Researcher: The binder covers a largely helical surface, plus an adjoining loop, on an EcoEI R protein C-terminal domain-containing protein.

The target sequence is MPDQKESGEKLAGRLYATLRVLKFIADPGSGVKPTVRDEFKDKDSPRQRIQALKLDLFENLVTAVQKGRHAKAMAEVFGAMPAVVPLRQGAIEHNLGERELAEFNAGYRAQLGILREALPKLLD

The starting minibinder is EEELEKLLKEIFRELERLEKADDDDDPEDVLPLKEELTALFKKMKKIMKEAAKNRKKFPPRSPEFRKKFREIFERFNKKLFKFLR

The predicted pose of the binder on its target:
């Protein structure tokens, strides 16, 4: 089970992977498949990227339902989100140091791996 | 269609109840929030499955469905992303 013992940064990385996969599922034909090479670098802002995906989440869910083809996959990935949401206010800062960013990227890689195993035909 | 509308009303009431409880200032206790989010995700998952079954009759793009779903979703989103505050 996803665990509250993980850092807020690592949980946020898991959430980011999940949101990226939801975005891809919504439009796989024209979307960019998430990969581990999408890790964040020194000047990137994971907080801003999550906020951008938050803004798109409604449309991504509606699009997947409307198309129908991947609605089951969308529902399953969406259903996994509660386990990866950081619950503490301020769990991720606007600017992450190297250690915090490494935790975020570790969460991203770990969650993406889980999602690829669950949806191998879609995520390869 | 009738089933989907009924589900939307049930979830709307549930969100109102949960928002009242959340406004009682619960900054230190995260366990009730996790349980609330899990329940909400299960209900949202059910809405997505029902809408997919009925997409020809009640496409998610209908103005009335889209408006109600957006209202529920925006309130849900506030709880989901509270950590970004």
């Amino acid at each position: 089970m996803p665990d509250q013992k993980e850092s807020g940064e690592k949980l946020a990385g898991r959430l980011y992977a999940t949101l990226r996969v939801l975005k891809f599922i919504a439009d796989p034909g024209s979307g960019v498949k998430p990969t581990v090479r999408d890790e964040f670098k020194d000047k990137d802002s994971p907080r801003q990227r999550i906020q951008a995906l938050k803004l798109d989440l409604f449309e991504n869910l509606v699009t997947a339902v409307q198309k129908g083809r991947h609605a089951k996959a969308m529902a399953e990935v969406f259903g996994a989100m509660p386990a990866v949401v950081p619950l503490r206010q301020g769990a991720i800062e606007h600017n992450l140091g190297e250690r915090e960013l490494a935790e975020f990227n570790a969460g991203y890689r770990a969650q993406l791996g889980i999602l690829r195993e669950a949806l191998p035909k879609l995520l390869d | 269609e009738e089933e989907l509308e009924k589900l939307l009303k049930e979830i709307f009431r549930e969100l109102e109840r949960l928002e009242k409880a959340d406004d009682d200032d619960d900054p230190e206790d995260v366990l009730p929030l996790k349980e609330e989010l899990t329940a909400l995700f299960k209900k949202m998952k059910k809405i997505m499955k029902e809408a997919a079954k009925n997409r020809k009759k009640f496409p998610p793009r209908s103005p009335e469905f889209r408006k109600k779903f957006r209202e529920i979703f925006e309130r849900f989103n506030k709880k989901l992303f509270k950590f970004l505050r």

What lies on that surface?

Modeller: Mostly nonpolar side chains, such as the target's Phe58, Phe78 and Leu87, mixed with charged ones, facing the binder's second and third helices. All structures and binding changes here are computed by a model, and none is measured.

Researcher: Choose one label for K34R, F41L and F81M together in the binder: beneficial, detrimental or neutral.

Modeller: Strongly detrimental, the model predicts. Originally, Lys34 rests on target Leu87, Phe41 on target Phe78, Met81 and Pro82, and Phe81 on target Leu19, Ile50 and Lys54. The variant cannot be placed reliably. Losing two aromatic rings may cost packing, but the replacements' effects are inseparable.

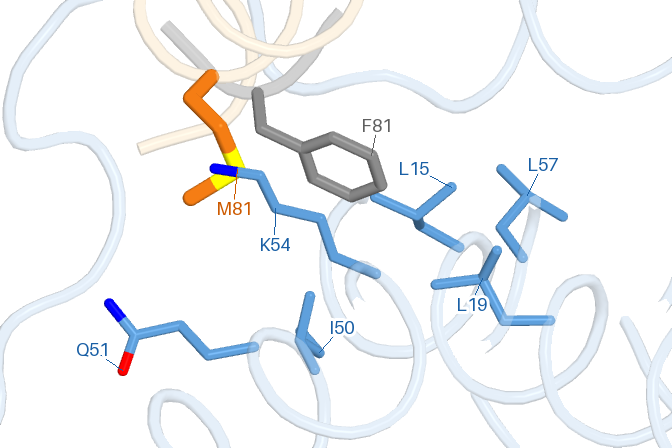
F81M, laid onto the earlier pose near target Leu19, Ile50 and Lys54, with the old side chain gray, the new orange and target residues blue. Throughout, dashed lines are the polar contacts of just the one model drawn; the description keeps to bonds found in a majority of the models.

Researcher: So if I introduce K34R, F76D and F81N, does binding go down?

Modeller: Yes, predicted binding drops, and the pose becomes uncertain. Binder Phe76 normally lies against target Phe78. Aspartate there and asparagine at 81 would bring polar groups to largely greasy surfaces, a plausible cost, though K34R could contribute too.

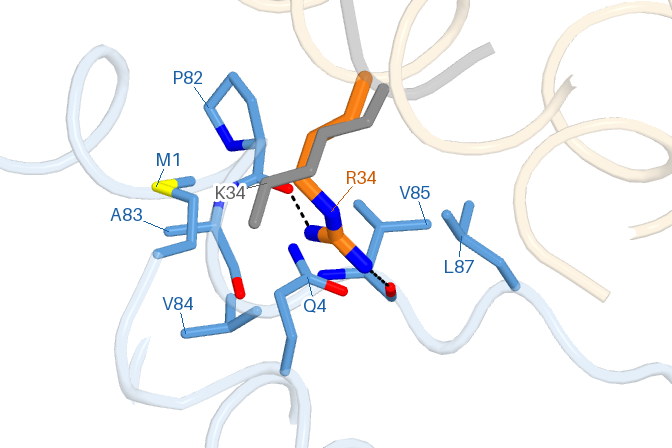
K34R with target Pro82, Val85 and Leu87.

Researcher: With R61T, F81W and F83I, is binding tightened or loosened?

Modeller: Loosened, by the look of the prediction. Binder Arg61 has no lasting contact to lose, whereas Phe83 nestles among target Leu15, Val85, Pro86 and Ile92. Isoleucine might underfill that site, and tryptophan might crowd position 81, but no dependable pose emerges to check either idea.

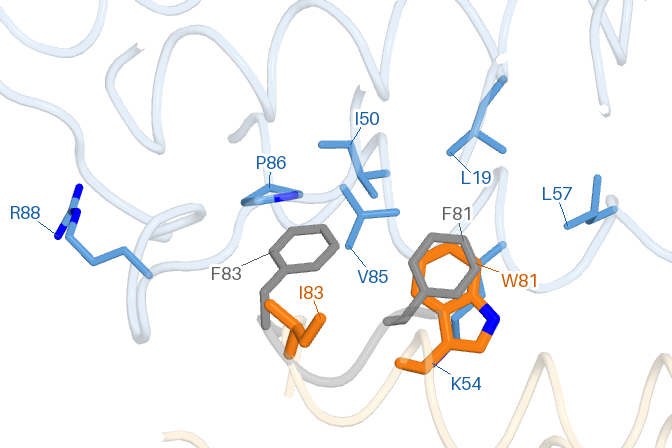
F83I and F81W with target Leu19, Ile50, Val85 and Pro86.

Researcher: After R85Q, does the binder attach better than before?

Modeller: Yes, it is predicted to attach better. The binder's terminal arginine leans on target Gln89, while glutamine only grazes Arg47, Gln89 and Gly90. Those contacts hardly explain a gain, though removing a positive charge near target Arg47 may ease repulsion. This becomes the best design so far, the base for what follows.

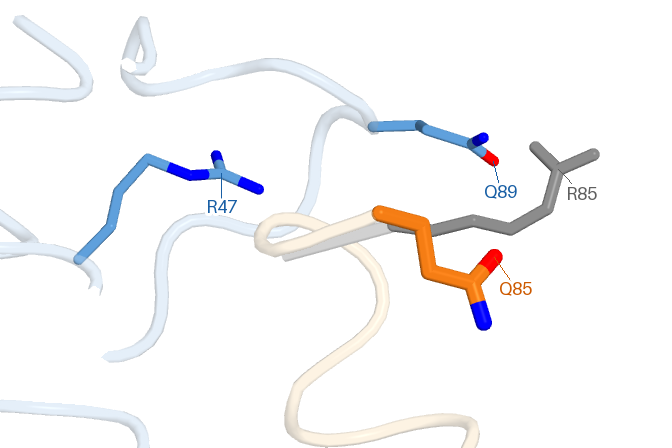
R85Q with target Arg47 and Gln89.

Researcher: Which label fits N77Q: beneficial, detrimental or neutral?

Modeller: Detrimental in the model, by a wide margin. Binder Asn77 only brushes target Lys54, and glutamine adds a single methylene, yet the variant has no trustworthy pose. So faint a contact leaves the loss unexplained.

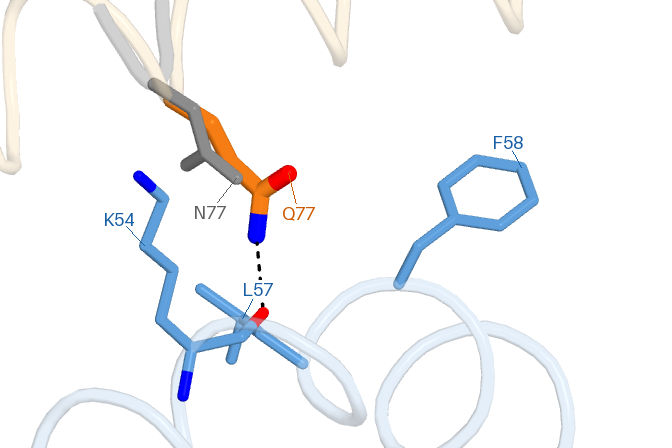
N77Q with target Lys54, Leu57 and Phe58.

Researcher: If I introduce K49P, R55N and F73M, does binding go down?

Modeller: Yes, it is expected to drop. Position 49 lets go of target Ala75, and position 55 of target Gln66, Lys67 and Gly68. Where Phe73 spans target Leu57, Phe58 and Leu61, methionine reaches only Phe58. Proline may also distort the second helix. New contacts from binder Leu37 to target Val85 and binder Pro59 to target Gln66 apparently cannot compensate.

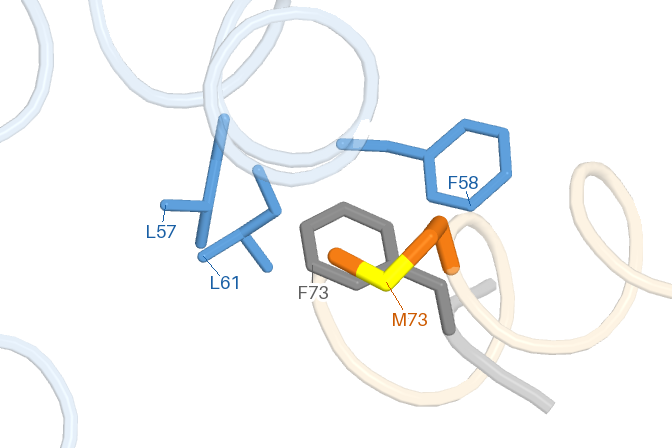
F73M with target Leu57, Phe58 and Leu61.

Researcher: Does K82D tighten or loosen binding?

Modeller: It loosens it greatly, judging by the prediction. Binder Lys82 makes only glancing contact with target Gln89, and with aspartate the binder's placement is unresolved. A negative charge near a helix's C-terminal end can destabilize it, but the contacts themselves offer no explanation.

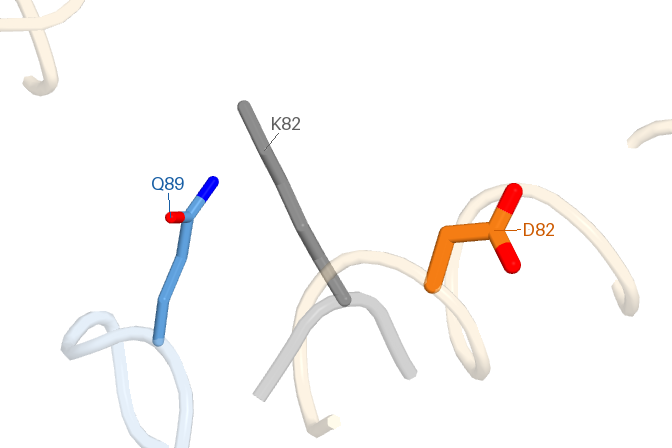
K82D with target Gln89.

Researcher: Does the binder attach better after P60K, R61V and R70K?

Modeller: No, far less well in the model, with no convincing pose. In the best design so far, binder Pro60 meets target Val65 and Gln66, and Arg61 also meets Gln66. Binder Arg70 lies on target Phe58 and forms a salt bridge with Glu59. Removing proline could relax the loop, although no single replacement can be blamed.

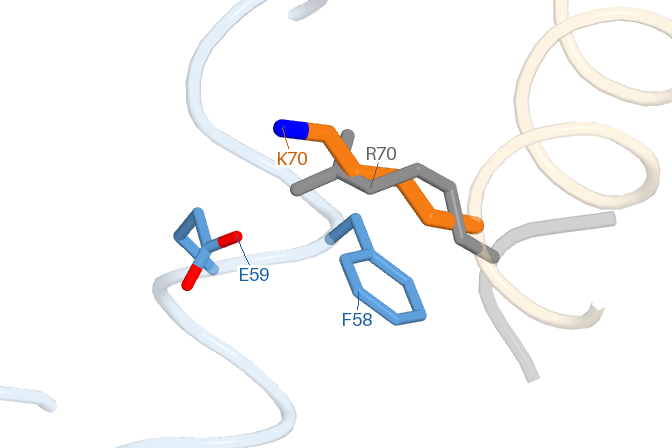
R70K with target Phe58 and Glu59.

Researcher: Choose a label for K45I: beneficial, detrimental or neutral.

Modeller: Neutral, as computed. Binder Lys45 touches target Ala75 and pairs with Glu76, whereas isoleucine sits against target Phe78. Nonpolar packing seems to offset the lost salt bridge. The best design so far keeps its lysine.

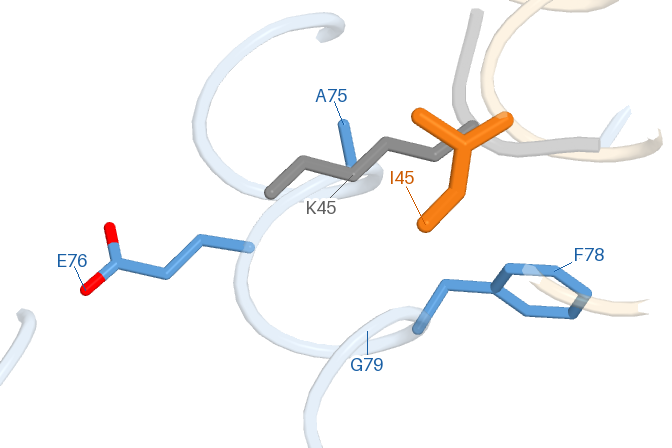
K45I with target Ala75, Glu76 and Phe78.

Researcher: So if I introduce L37I, R55E and N77R, does binding go down?

Modeller: Yes, predicted binding drops steeply. Binder Leu37 and Asn77 only skim target Leu87 and Lys54, respectively, while Arg55 lies along target Gln66, Lys67 and Gly68. Arginine at 77 might repel Lys54, and branched isoleucine suits a helix less than leucine. Without a reliable pose, both remain guesses.

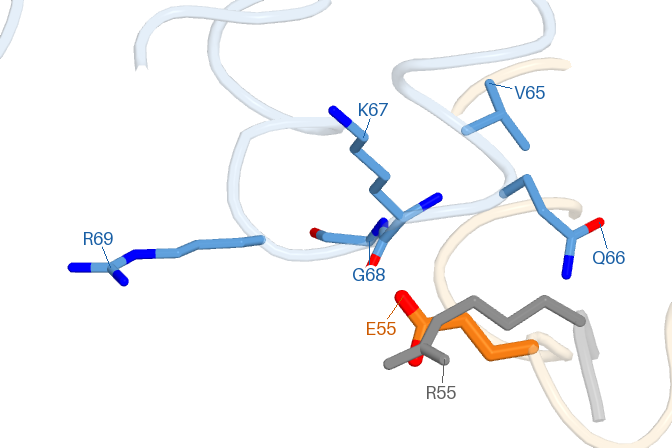
R55E, laid onto the earlier pose, with target Gln66, Lys67 and Gly68.

Researcher: With L84D, is binding tightened or loosened?

Modeller: Loosened considerably, the model suggests. Binder Leu84 presses against target Arg47 and Ile50, and its backbone hydrogen-bonds to Arg47. Aspartate might seem a natural partner for arginine, but it yields no credible pose. The site probably needs a nonpolar side chain against Ile50 and the arginine's carbon stem.

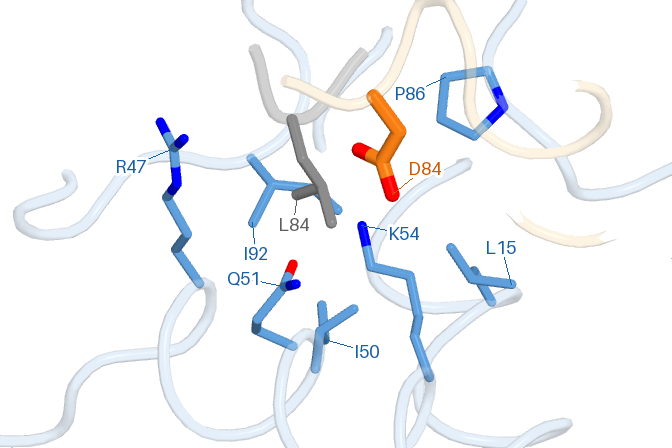
L84D with target Arg47 and Ile50.

Researcher: After V30A, R61H and R70H, does the binder attach better?

Modeller: No, about as before in the prediction. Binder Val30 contacts target Leu87 and Arg88, while alanine scarcely reaches Leu87. His70 keeps target Phe58 but loses the Glu59 salt bridge. His61 retains target Gln66, adding a backbone hydrogen bond to it and contact with Val62. Gains and losses may cancel, and these replacements are not kept.

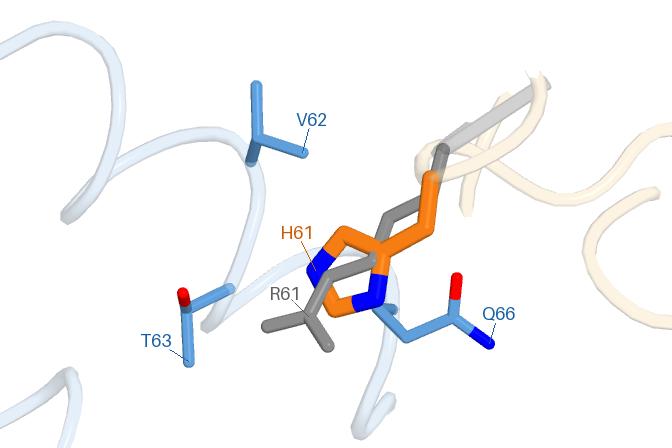
R61H with target Val62, Thr63 and Gln66.

Researcher: Which label suits E2K, F41E and N77Q together: beneficial, detrimental or neutral?

Modeller: Strongly beneficial, the model predicts. Binder Gln77 now rests on target Lys54 and hydrogen-bonds to its backbone. Glu41 keeps target Phe78 and Pro82, presumably through its carbon stem, and trades Met81 for Gly79. Position 2 stays clear of the target. Binder Leu37 gains target Pro82 and Val85, and binder Phe69 gains Leu61, while binder Val30 leaves Leu87.

Researcher: How does that fit with N77Q alone?

Modeller: Alone it is predicted to hurt badly, so its effect seems to depend on its companions, perhaps through a shift in how the helices sit. No single replacement earns the credit. All three join R85Q in the best design so far.

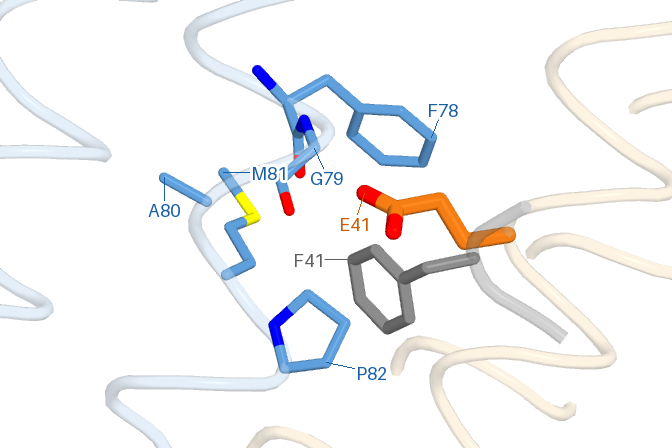
F41E with target Phe78, Gly79, Met81 and Pro82.

Researcher: If I introduce D29K, A51R and F83Y, does binding go down?

Modeller: Yes, sharply in the model, and the pose is in doubt. Binder Asp29 has no persistent contact, and Ala51 just grazes target Val65. Phe83 now sits among target Leu15, Ile50, Pro86, Ala91 and Ile92, sharing a backbone hydrogen bond with Gly90. Added bulk at 51 or 83 could interfere, but this variant cannot say which.

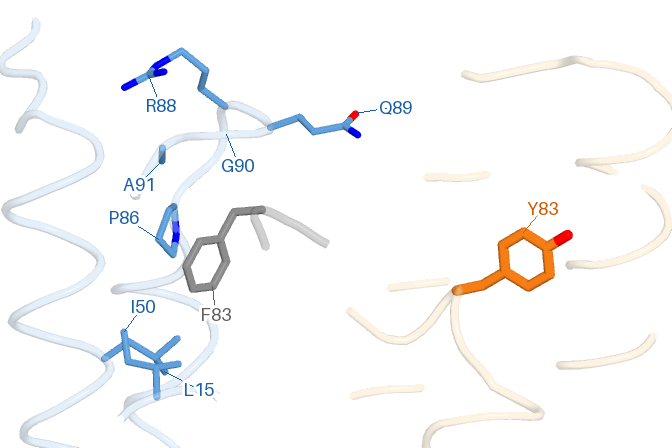
F83Y, laid onto the earlier pose, with target Leu15, Ile50, Pro86 and Gly90.

Researcher: Is binding tightened or loosened with M48I?

Modeller: Much loosened, going by the prediction. Binder Met48 reaches target Val65, Met74 and Phe78, whereas isoleucine contacts Ala75 and Phe78. Binder Leu33 and Leu37 also lose their hold on the target's loop region. Binder Val30, Lys49 and Arg55 gain contacts, apparently too little to compensate. Methionine's long, flexible chain probably reaches where a short, branched one cannot.

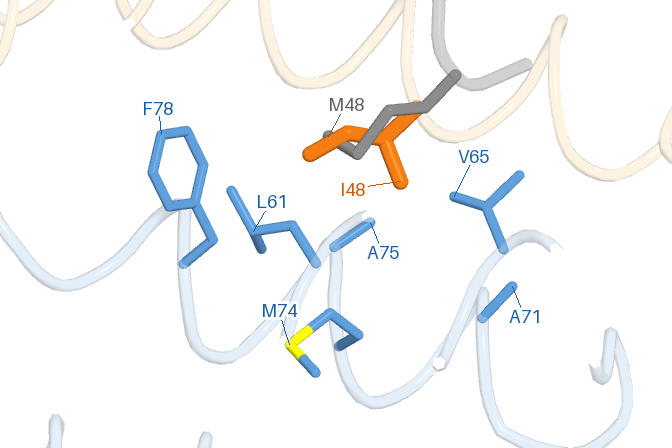
M48I with target Val65, Met74, Ala75 and Phe78.

Researcher: Does the binder attach better after F83Y alone?

Modeller: No, it is predicted to attach far less well. Tyrosine leaves phenylalanine's nonpolar pocket, loses the backbone bond with target Gly90, and lies on target Leu87, Arg88 and Gln89 instead. Binder Leu33 and Leu37 disengage, although Lys45, Met48 and Lys49 gain contacts around target Ala75 and Glu76. The pocket seemingly cannot accommodate the hydroxyl, which could also explain the earlier variant containing F83Y.

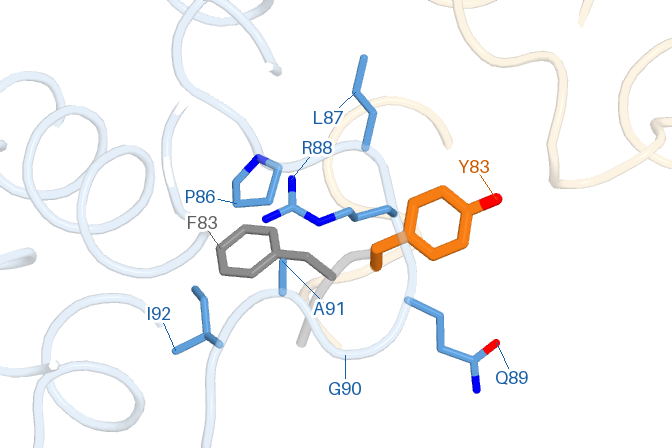
F83Y with target Leu87, Arg88, Gln89 and Gly90.

Researcher: Choose one label for A52E, F69I and F83Y: beneficial, detrimental or neutral.

Modeller: Heavily detrimental, as computed, with no settled pose. Binder Ala52 makes no regular contact, while Phe69 covers target Phe58, Leu61 and Val62, which isoleucine might do less fully. F83Y alone already brings a large predicted loss, so the other two cannot be judged.

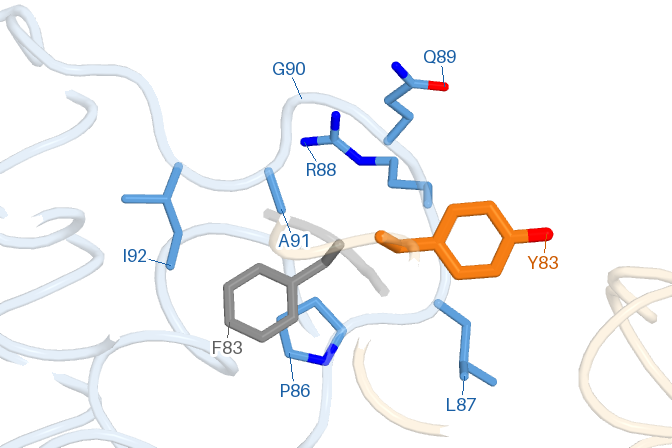
F83Y with target Pro86, Gly90, Ala91 and Ile92.

Researcher: Which design is best overall?

Modeller: The one carrying E2K, F41E, N77Q and R85Q. Its interface is confidently modelled, and it is predicted to bind far better than the start.

Its sequence is EKELEKLLKEIFRELERLEKADDDDDPEDVLPLKEELTALEKKMKKIMKEAAKNRKKFPPRSPEFRKKFREIFERFQKKLFKFLQ

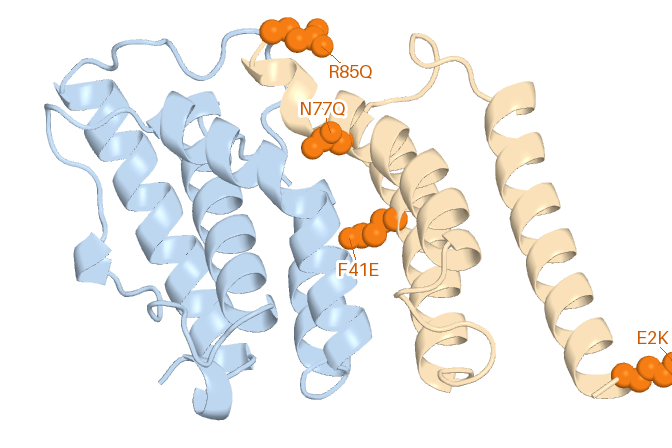
The final complex, with the target pale blue, the binder pale orange and side chains that differ from the start as orange spheres.

Researcher: What does this target want from a binder?

Modeller: The predictions favor a broad nonpolar face. Single replacements give the clearest support for binder Phe83 in the pocket by target Leu15 and Ile92, Leu84 against target Arg47, and flexible Met48 reaching target Val65 and Met74. Binder Phe69 and Phe73 cover target Phe58 and Leu61, Phe76 meets target Phe78, and Phe81 meets target Leu19, though those rings are only ever replaced in combinations. Binder Leu33, Leu37 and Leu80 gather around target Val85.

Among polar residues, the model favors glutamine over arginine at binder position 85, and Gln77 when accompanied by Lys2 and Glu41. The salt bridges from positions 45 and 70 appear replaceable. The predictions argue against tyrosine at 83, isoleucine at 48, aspartate at 82 or 84, and N77Q on its own.